Q: The target is bacterial elongation factor Ts: MPVSPAAVKELRELTGAGILDCKNALEQANGDLQNAKDILRKRGLAVAAKRAERATAEGLIHSYLHHDGRLGALVEINCESDFVSRTEDFRQLAQDIALHVAATNPRYVSQDEIPDGAEGAPEELCLLLQPFVRDESVTIQDMTNEVIRKTGENVRVRRFARFELGR

The starting binder is a nanobody, numbered sequentially along its chain: EVQLVESGGGLVKPGGSLRLSCAASGFYLDLFSMAWFRQAPGKEREFVSKIEFSGSTEYADSVKGRFTISRDNAKNSLYLQMNSLRAEDTAVYYCARLYRFLSGLQIIWGQGTLVTVSS

The predicted pose of the binder on its target:
């Protein structure tokens, strides 16, 4: 099935992936845009699985402070080298996660951290399971996996803190 | 606890105007998509208007040009300005916060405020 240039452009605009990756995903999906997005997501998962065992001693702490000064969050995101910690992709991930933590008030980073008997659905409690408030087509885990794929290094969300004035 | 509290409903003559307010607590409404829905007696709840995180707005065809959704981030409040009201606009109006999880769309509802349009 021929892959139209318009479909490739649209997938690039939606995902940020390279032209060749988008073309290949569309060919595998027979031109179906949603299936092509899923193919790109699965590739990020495979890369992330290979990287997940690597130690992460570098990274940065990033903040979000809401414009009224009454809500804020700090997030620690780790990677393997200080070179990756200075990249735009890594910094943007950290900025987005800090905003997201402030917005959704998660309790835990991952599902593995949920105590037995905790109230609430895992996707309400766990940061990594939550769709990003600015793009609900991807979870925080998906965004992290994409940075792992782009940089070739393990990246993990280590922890966060959220403050709301008067709470 | 996330809460939405509507106010501003009442009785109004056809052609009149009302402004509905929705005060949010427990979250910051400018970080989510927010919407108004309504439910007429004996009917299903229907979409009226939405304002997205970006500020982009959407309206049901039946209210376009007559209703305006807005928000005041400093007051953490959502508004619906309703002009040129018609009898068919009579309904309980609900404020809603929308957030799409992978399992489905989460909607958090307010308690509603009654609007009656009648001579």
């Amino acid at each position: 099935m021929p892959v139209s240039p318009a479909a490739v452009k649209e997938l690039r605009e939606l995902t940020g992936a390279g032209i060749l990756d988008c073309k290949n995903a569309l060919e595998q999906a027979n031109g179906d845009l949603q299936n092509a997005k899923d193919i790109l997501r699965k590739r990020g998962l495979a890369v992330a699985a290979k990287r997940a065992e690597r130690a992460t001693a570098e990274g940065l702490i990033h903040s979000y402070l809401h414009h009224d000064g009454r809500l804020g969050a700090l997030v620690e995101i780790n990677c393997e080298s200080d070179f990756v910690s200075r990249t735009e992709d890594f910094r943007q991930l950290a900025q987005d996660i800090a905003l997201h933590v402030a917005a959704t008030n998660p309790r835990y980073v991952s599902q593995d951290e949920i105590p037995d008997g905790a109230e609430g659905a895992p996707e309400e409690l766990c940061l990594l399971l939550q769709p990003f408030v600015r793009d609900e087509s991807v979870t925080i885990q998906d965004m992290t996996n994409e940075v792992i794929r782009k940089t070739g290094e393990n990246v993990r969300v280590r922890r966060f803190a959220r403050f709301e004035l008067g709470r | 606890e996330v809460q939405l509290v509507e106010s501003g409903g009442g009785l109004v003559k056809p052609g009149g105007s009302l402004r509905l307010s929705c005060a949010a607590s427990g979250f910051y409404l400018d970080l989510f998509s927010m919407a108004w829905f309504r439910q007429a007696p004996g009917k299903e709840r229907e979409f009226v208007s939405k304002i997205e995180f970006s500020g982009s707005t959407e309206y049901a065809d039946s209210v376009k040009g007559r209703f305006t959704i807005s928000r005041d981030n400093a007051k953490n409040s959502l508004y619906l300005q309703m002009n040129s009201l018609r009898a068919e606009d009579t309904a309980v109006y609900y404020c809603a916060r929308l957030y799409r999880f992978l399992s489905g769309l989460q909607i958090i509802w307010g308690q509603g405020t009654l609007v009656t349009v009648s001579s």

A: Every structure and effect on binding here is a model's prediction, with nothing measured.

Q: The first mutant is Leu98Tyr, in the binder's CDR3 loop, where leucine only grazes the target's Glu136. Does the swap hurt binding?

A: Yes, it is predicted to hurt binding, so Leu98 stays. Tyrosine makes the same marginal contact with Glu136. The contacts don't explain the loss, though the larger ring may fit poorly at the base of the loop.

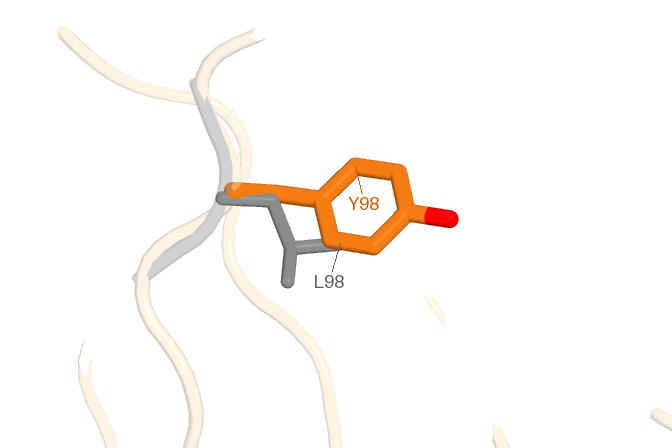
Leu98Tyr, with the old side chain gray and the new one orange; target residues, blue in close-ups, are too distant to appear here. Only one of the repeated predictions is pictured each time, with dashes for its possible hydrogen bonds; the text counts only contacts that most of the models share.

Q: In CDR1, the binder's Tyr28 rests against the target's His66, Leu71 and Glu164. Is complex formation favoured or disfavoured by Tyr28Gln?

A: Disfavoured, the model says. Glutamine keeps His66 and Leu71 but loses Glu164. Elsewhere, binder Tyr99 gains target Val133 and binder Phe101 gains target Pro131, without making up the difference. A broad ring probably covers this patch better than a flexible amide, and Tyr28 is kept.

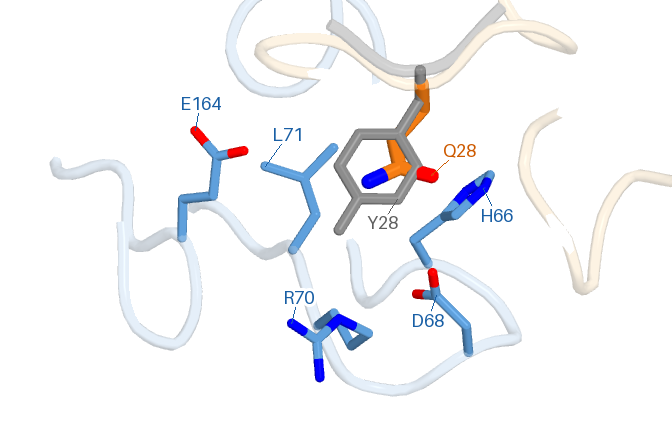
Tyr28Gln beside the target's His66, Asp68, Arg70, Leu71 and Glu164.

Q: Tyr99, in the binder's CDR3, touches the target's Thr104, Pro131 and Glu136 and hydrogen-bonds to the Pro131 backbone. Does Tyr99Asn disrupt association?

A: Yes, predicted association is severely disrupted, and the starting sequence remains the best design so far. The model cannot place this mutant reliably, so its contacts are unknown. Asparagine is plausibly too short to supply tyrosine's packing and reach the same backbone.

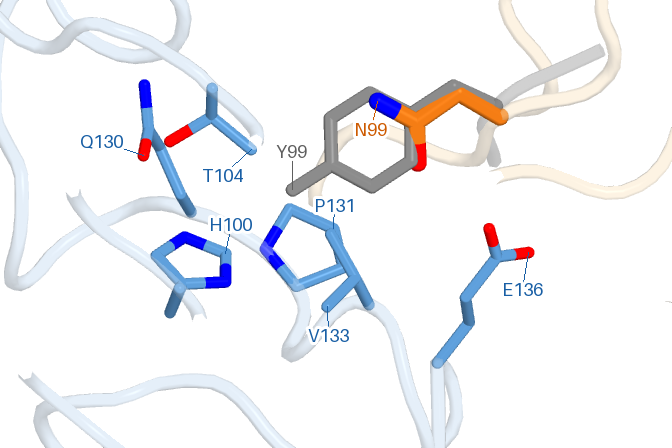
Tyr99Asn among target residues including Thr104, Pro131 and Glu136.

Q: The binder's Leu31, in CDR1, lies against the target's His66 and Ala103. Is binding gained or reduced with Leu31Phe?

A: Gained, by a large predicted margin, and this becomes the best design so far. Phenylalanine keeps those neighbours and adds the target's Tyr64, Leu71 and Leu99, while binder Phe101 picks up target Pro131. The ring seems to fill a largely hydrophobic pocket between strand and helix that leucine only partly occupies.

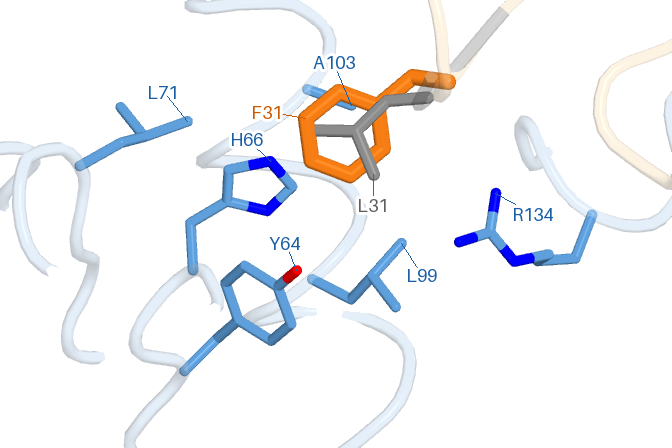
Leu31Phe with the target's Tyr64, His66, Leu71, Leu99, Ala103 and Arg134.

Q: With the binder's Phe31 now in that pocket, would ordering Phe31Val give me a better binder than I have?

A: No, it is expected to be a far worse one, so Phe31 stays. Valine touches only the target's Leu99 and Val133. Binder Leu102 also loses target Thr139, and binder Gln106 loses a hydrogen bond to target Glu124. A small side chain probably leaves the pocket underfilled and lets the binder shift.

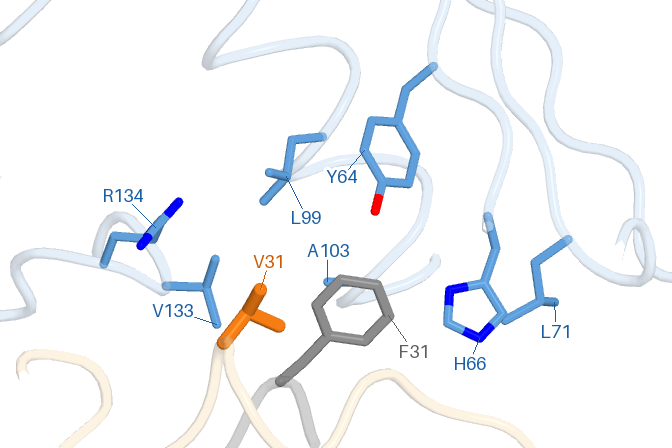
Phe31Val amid target residues including Tyr64, His66, Leu99 and Val133.

Q: The binder's Phe101, in CDR3, contacts the target's Glu123, Glu124 and Pro131. Does Phe101Leu hurt binding?

A: No, it is predicted to help, and Leu101 joins Phe31 in the best design so far. Leucine touches only Glu123, but the backbone of binder Ser103 gains a hydrogen bond to that glutamate. The smaller side chain may let the loop settle more comfortably against this acidic helix.

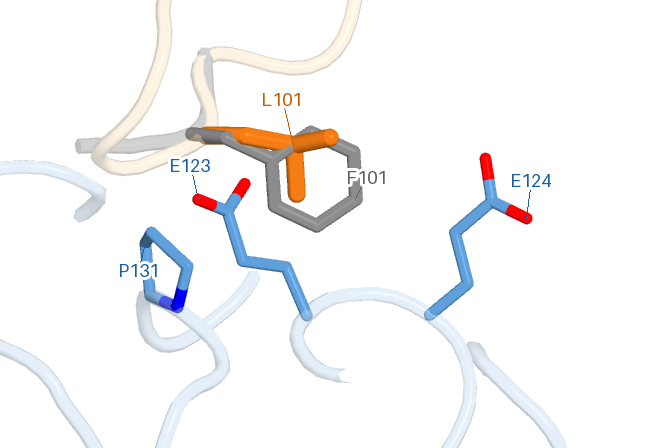
Phe101Leu near the target's Glu123, Glu124 and Pro131.

Q: In CDR2, the binder's Phe53 leans on the target's Arg134. Does Phe53Ser favour or disfavour complex formation?

A: It disfavours it in the model, so the swap is dropped. Serine finds no lasting contact with the target. Binder Tyr28 gains packing against target Asp68, but binder Asp30 loses its hydrogen bond to target His66. An aromatic face suits arginine's flat, positively charged end, which is probably what serine lacks.

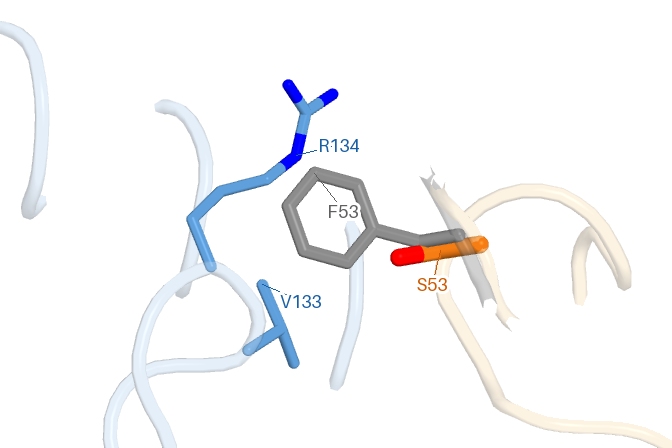
Phe53Ser beside the target's Val133 and Arg134.

Q: Back at the binder's Tyr99, with its packing around the target's Pro131 and its hydrogen bond to that backbone, does Tyr99Met disrupt association?

A: Yes, computed association is weaker, and tyrosine stays. Methionine retains only the target's Thr104. Binder Arg100 now touches target Pro131 and binder Leu102 reaches target Leu129, but the Arg100 backbone loses its hydrogen bond to target Glu136. Methionine appears to replace some of tyrosine's bulk without its polar anchoring.

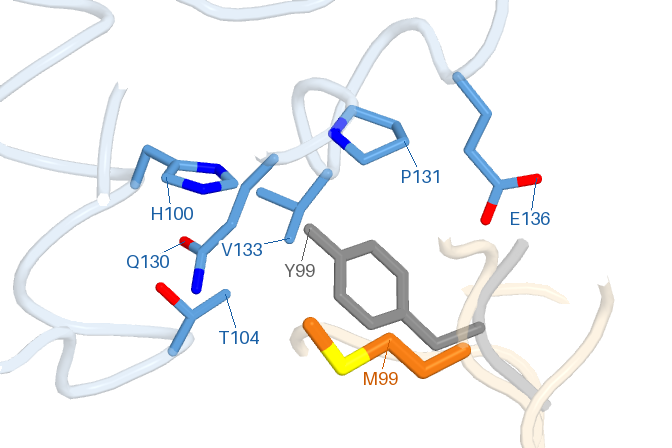
Tyr99Met with target residues including His100, Thr104, Pro131 and Glu136.

Q: The binder's Leu102, in CDR3, sits against the target's Thr139. Is binding gained or reduced with Leu102Ile?

A: Neither; predicted binding is about the same, and the best design so far keeps leucine. Isoleucine also meets Thr139, suggesting that this contact accepts either branching pattern in a hydrophobic side chain of this size.

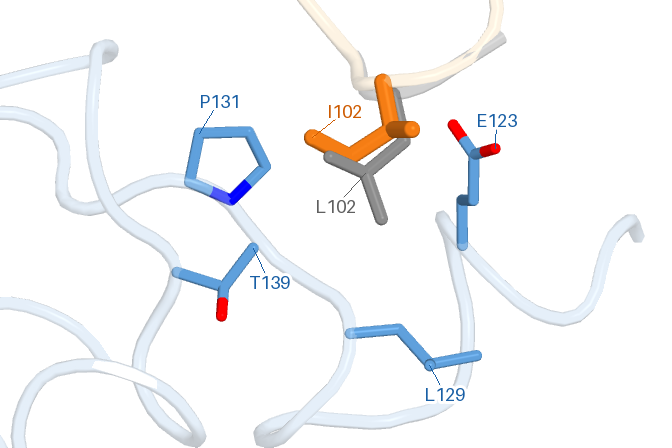
Leu102Ile near the target's Glu123, Leu129, Pro131 and Thr139.

Q: Tyr99Asp replaces the binder's ring that spans the target's Thr104, Pro131 and Glu136. Would ordering it give me a better binder?

A: No, the prediction is a much worse binder, and the swap is set aside. Aspartate holds no stable contact. Hydrogen bonds also disappear between binder Tyr28 and target Asp68, and between the binder's Arg100 backbone and target Glu136. Like asparagine, aspartate is probably too short, and Glu136 may repel its negative charge.

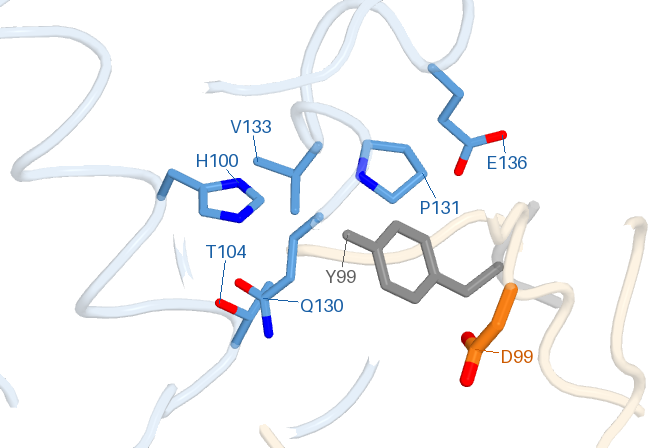
Tyr99Asp among target residues including Thr104, Gln130, Pro131 and Glu136.

Q: The binder's Phe31 is surrounded by the target's Tyr64, His66, Leu71, Leu99 and Ala103. Does Phe31Ile hurt binding?

A: Yes, modelled binding suffers badly, so phenylalanine remains. Isoleucine reaches only His66 and Ala103, as leucine does. New packing of binder Tyr28 on target Asp68 and binder Phe32 on target Ala103 doesn't compensate. With leucine, valine and isoleucine all well behind, the pocket seems to need the size and flatness of a ring as well as hydrophobicity.

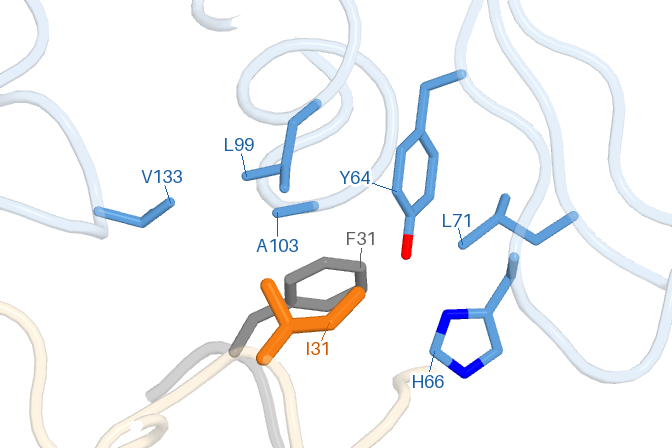
Phe31Ile with the target's Tyr64, His66, Leu71, Leu99, Ala103 and Val133.

Q: The binder's Leu101 rests on the target's Glu123. Is complex formation favoured or disfavoured by Leu101Asp?

A: Strongly disfavoured, by prediction, and Leu101 is retained. Aspartate touches the target's Pro131 instead, while binder Leu102 gains target Glu123 and Leu129. The binder loses its Ser103 backbone hydrogen bond to target Glu123, its Tyr28 hydrogen bond to target Asp68, and its Tyr99 packing on target Thr104. The likely cause is repulsion from the target's Glu123 and Glu124, which would unsettle the loop.

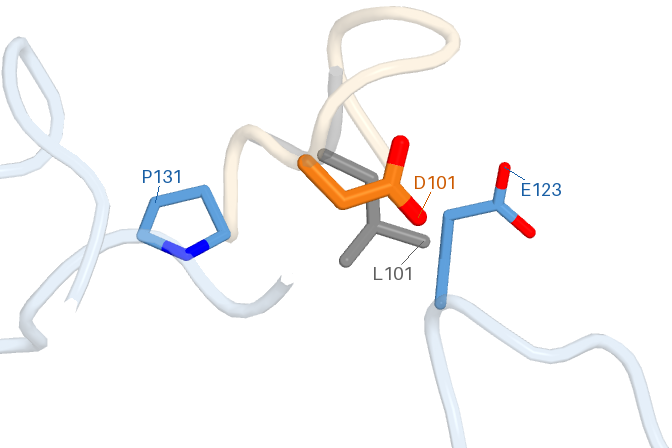
Leu101Asp beside the target's Glu123 and Pro131.

Q: Tyr99Phe removes just the hydroxyl from the binder residue that hydrogen-bonds to the target's Pro131 backbone. Does it disrupt association?

A: Yes, association is predicted to be greatly disrupted, so Tyr99 stays. Phenylalanine touches the target's Thr104 and Val133, losing Pro131, Glu136 and the hydrogen bond. The hydroxyl probably holds the ring in position. Methionine lacks it too yet costs less, a difference these contacts don't clearly explain.

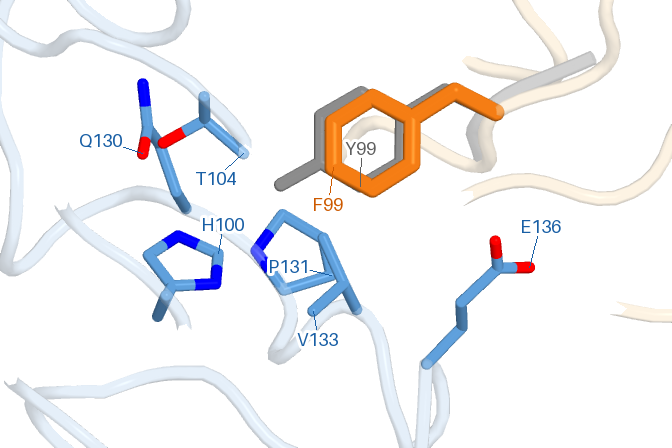
Tyr99Phe amid target residues including Thr104, Pro131, Val133 and Glu136.

Q: In the best design so far, the binder's Tyr28 lies against the target's His66 and Leu71 and hydrogen-bonds to its Asp68. Is binding gained or reduced with Tyr28Val?

A: Sharply reduced in the model, and tyrosine is kept. Valine touches only His66, and the binder's Asp30 and Phe31 both lose their contacts with that histidine. Taken with the glutamine mutant, this suggests that tyrosine's long aromatic side chain covers the patch and helps seat the rest of CDR1.

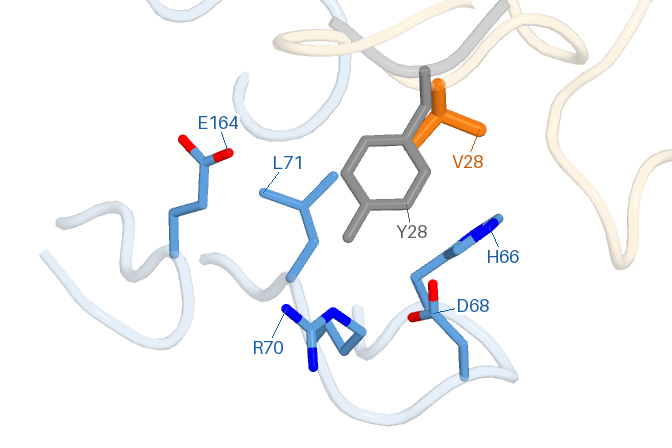
Tyr28Val near the target's His66, Asp68, Arg70, Leu71 and Glu164.

Q: The binder's Ser103, in CDR3, hydrogen-bonds to the target's Glu123 through both side chain and backbone. Would ordering Ser103Asn give me a better binder?

A: No, it is expected to be about equivalent, so serine stays. Asparagine packs against Glu123 without those hydrogen bonds. Binder Leu101 moves from target Glu123 to Glu124, binder Tyr28 gains packing on target Asp68, and binder Asp30 loses its hydrogen bond to target His66. Serine's bonds may be worth little overall, perhaps because water competes for the glutamate.

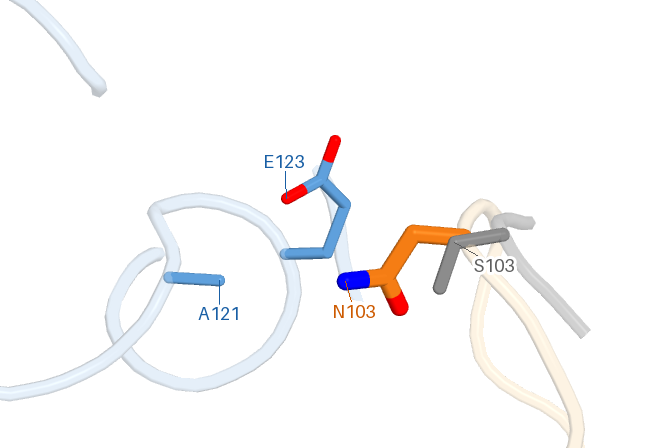
Ser103Asn beside the target's Ala121 and Glu123.

Q: The binder's Phe53 still lies against the target's Arg134. Does Phe53Trp hurt binding?

A: No, it helps predicted binding, and the swap is carried forward. Tryptophan keeps the packing on Arg134 and adds a hydrogen bond to that residue's backbone. Its indole probably suits the site by offering a broad aromatic face together with an NH donor, which phenylalanine lacks.

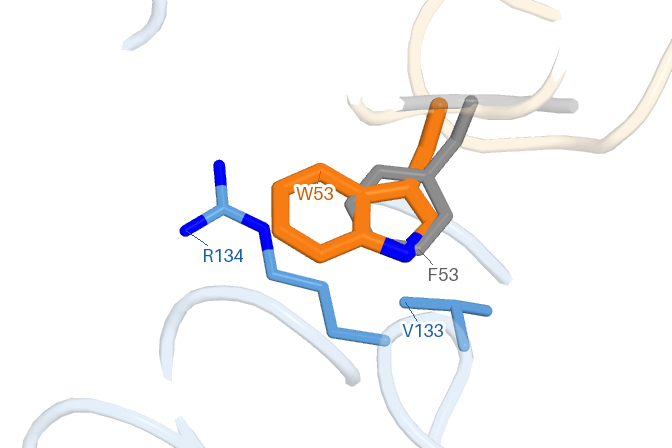
Phe53Trp with the target's Val133 and Arg134.

Q: Which design is best overall?

A: The one combining Leu31Phe, Phe53Trp and Phe101Leu. It is predicted to bind far better than the start, and its interface is modelled with confidence.

Its sequence is: EVQLVESGGGLVKPGGSLRLSCAASGFYLDFFSMAWFRQAPGKEREFVSKIEWSGSTEYADSVKGRFTISRDNAKNSLYLQMNSLRAEDTAVYYCARLYRLLSGLQIIWGQGTLVTVSS

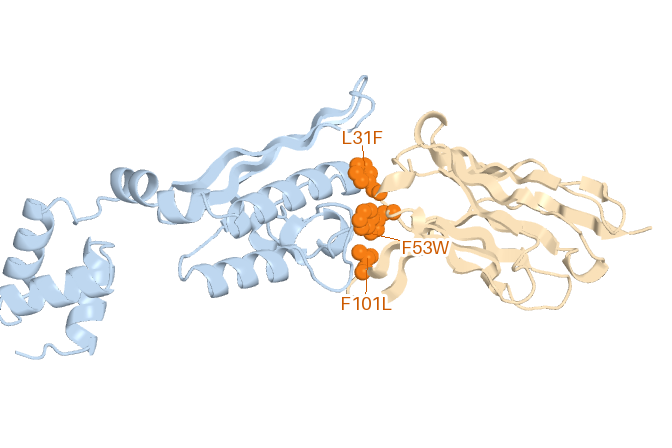
The final complex, with the target pale blue, the binder pale orange, and the side chains from Leu31Phe, Phe53Trp and Phe101Leu as orange spheres.

Q: What does this target want from a binder?

A: The predictions favour an interface carried by aromatic side chains, each matched to its site. Binder position 31 does best with phenylalanine, in the pocket formed by the target's Tyr64, His66, Leu71, Leu99 and Ala103. Binder position 99 calls for tyrosine, hydroxyl included, to reach the target's Pro131 backbone. Tyrosine is also preferred at binder position 28, over the target's His66 and Leu71, and tryptophan at binder position 53, against the target's Arg134.

Bigger is not favoured everywhere: at binder position 101, beside the target's Glu123, leucine outranks phenylalanine. The binder's next positions look more tolerant, with leucine or isoleucine at 102 and serine or asparagine at 103 faring about equally.

In the binder, the predictions argue against aspartate at 99 or 101, near the target's glutamates, and against tyrosine at 98. They also disfavour giving up the rings at 28, 31, 53 or 99, or even just the hydroxyl of Tyr99.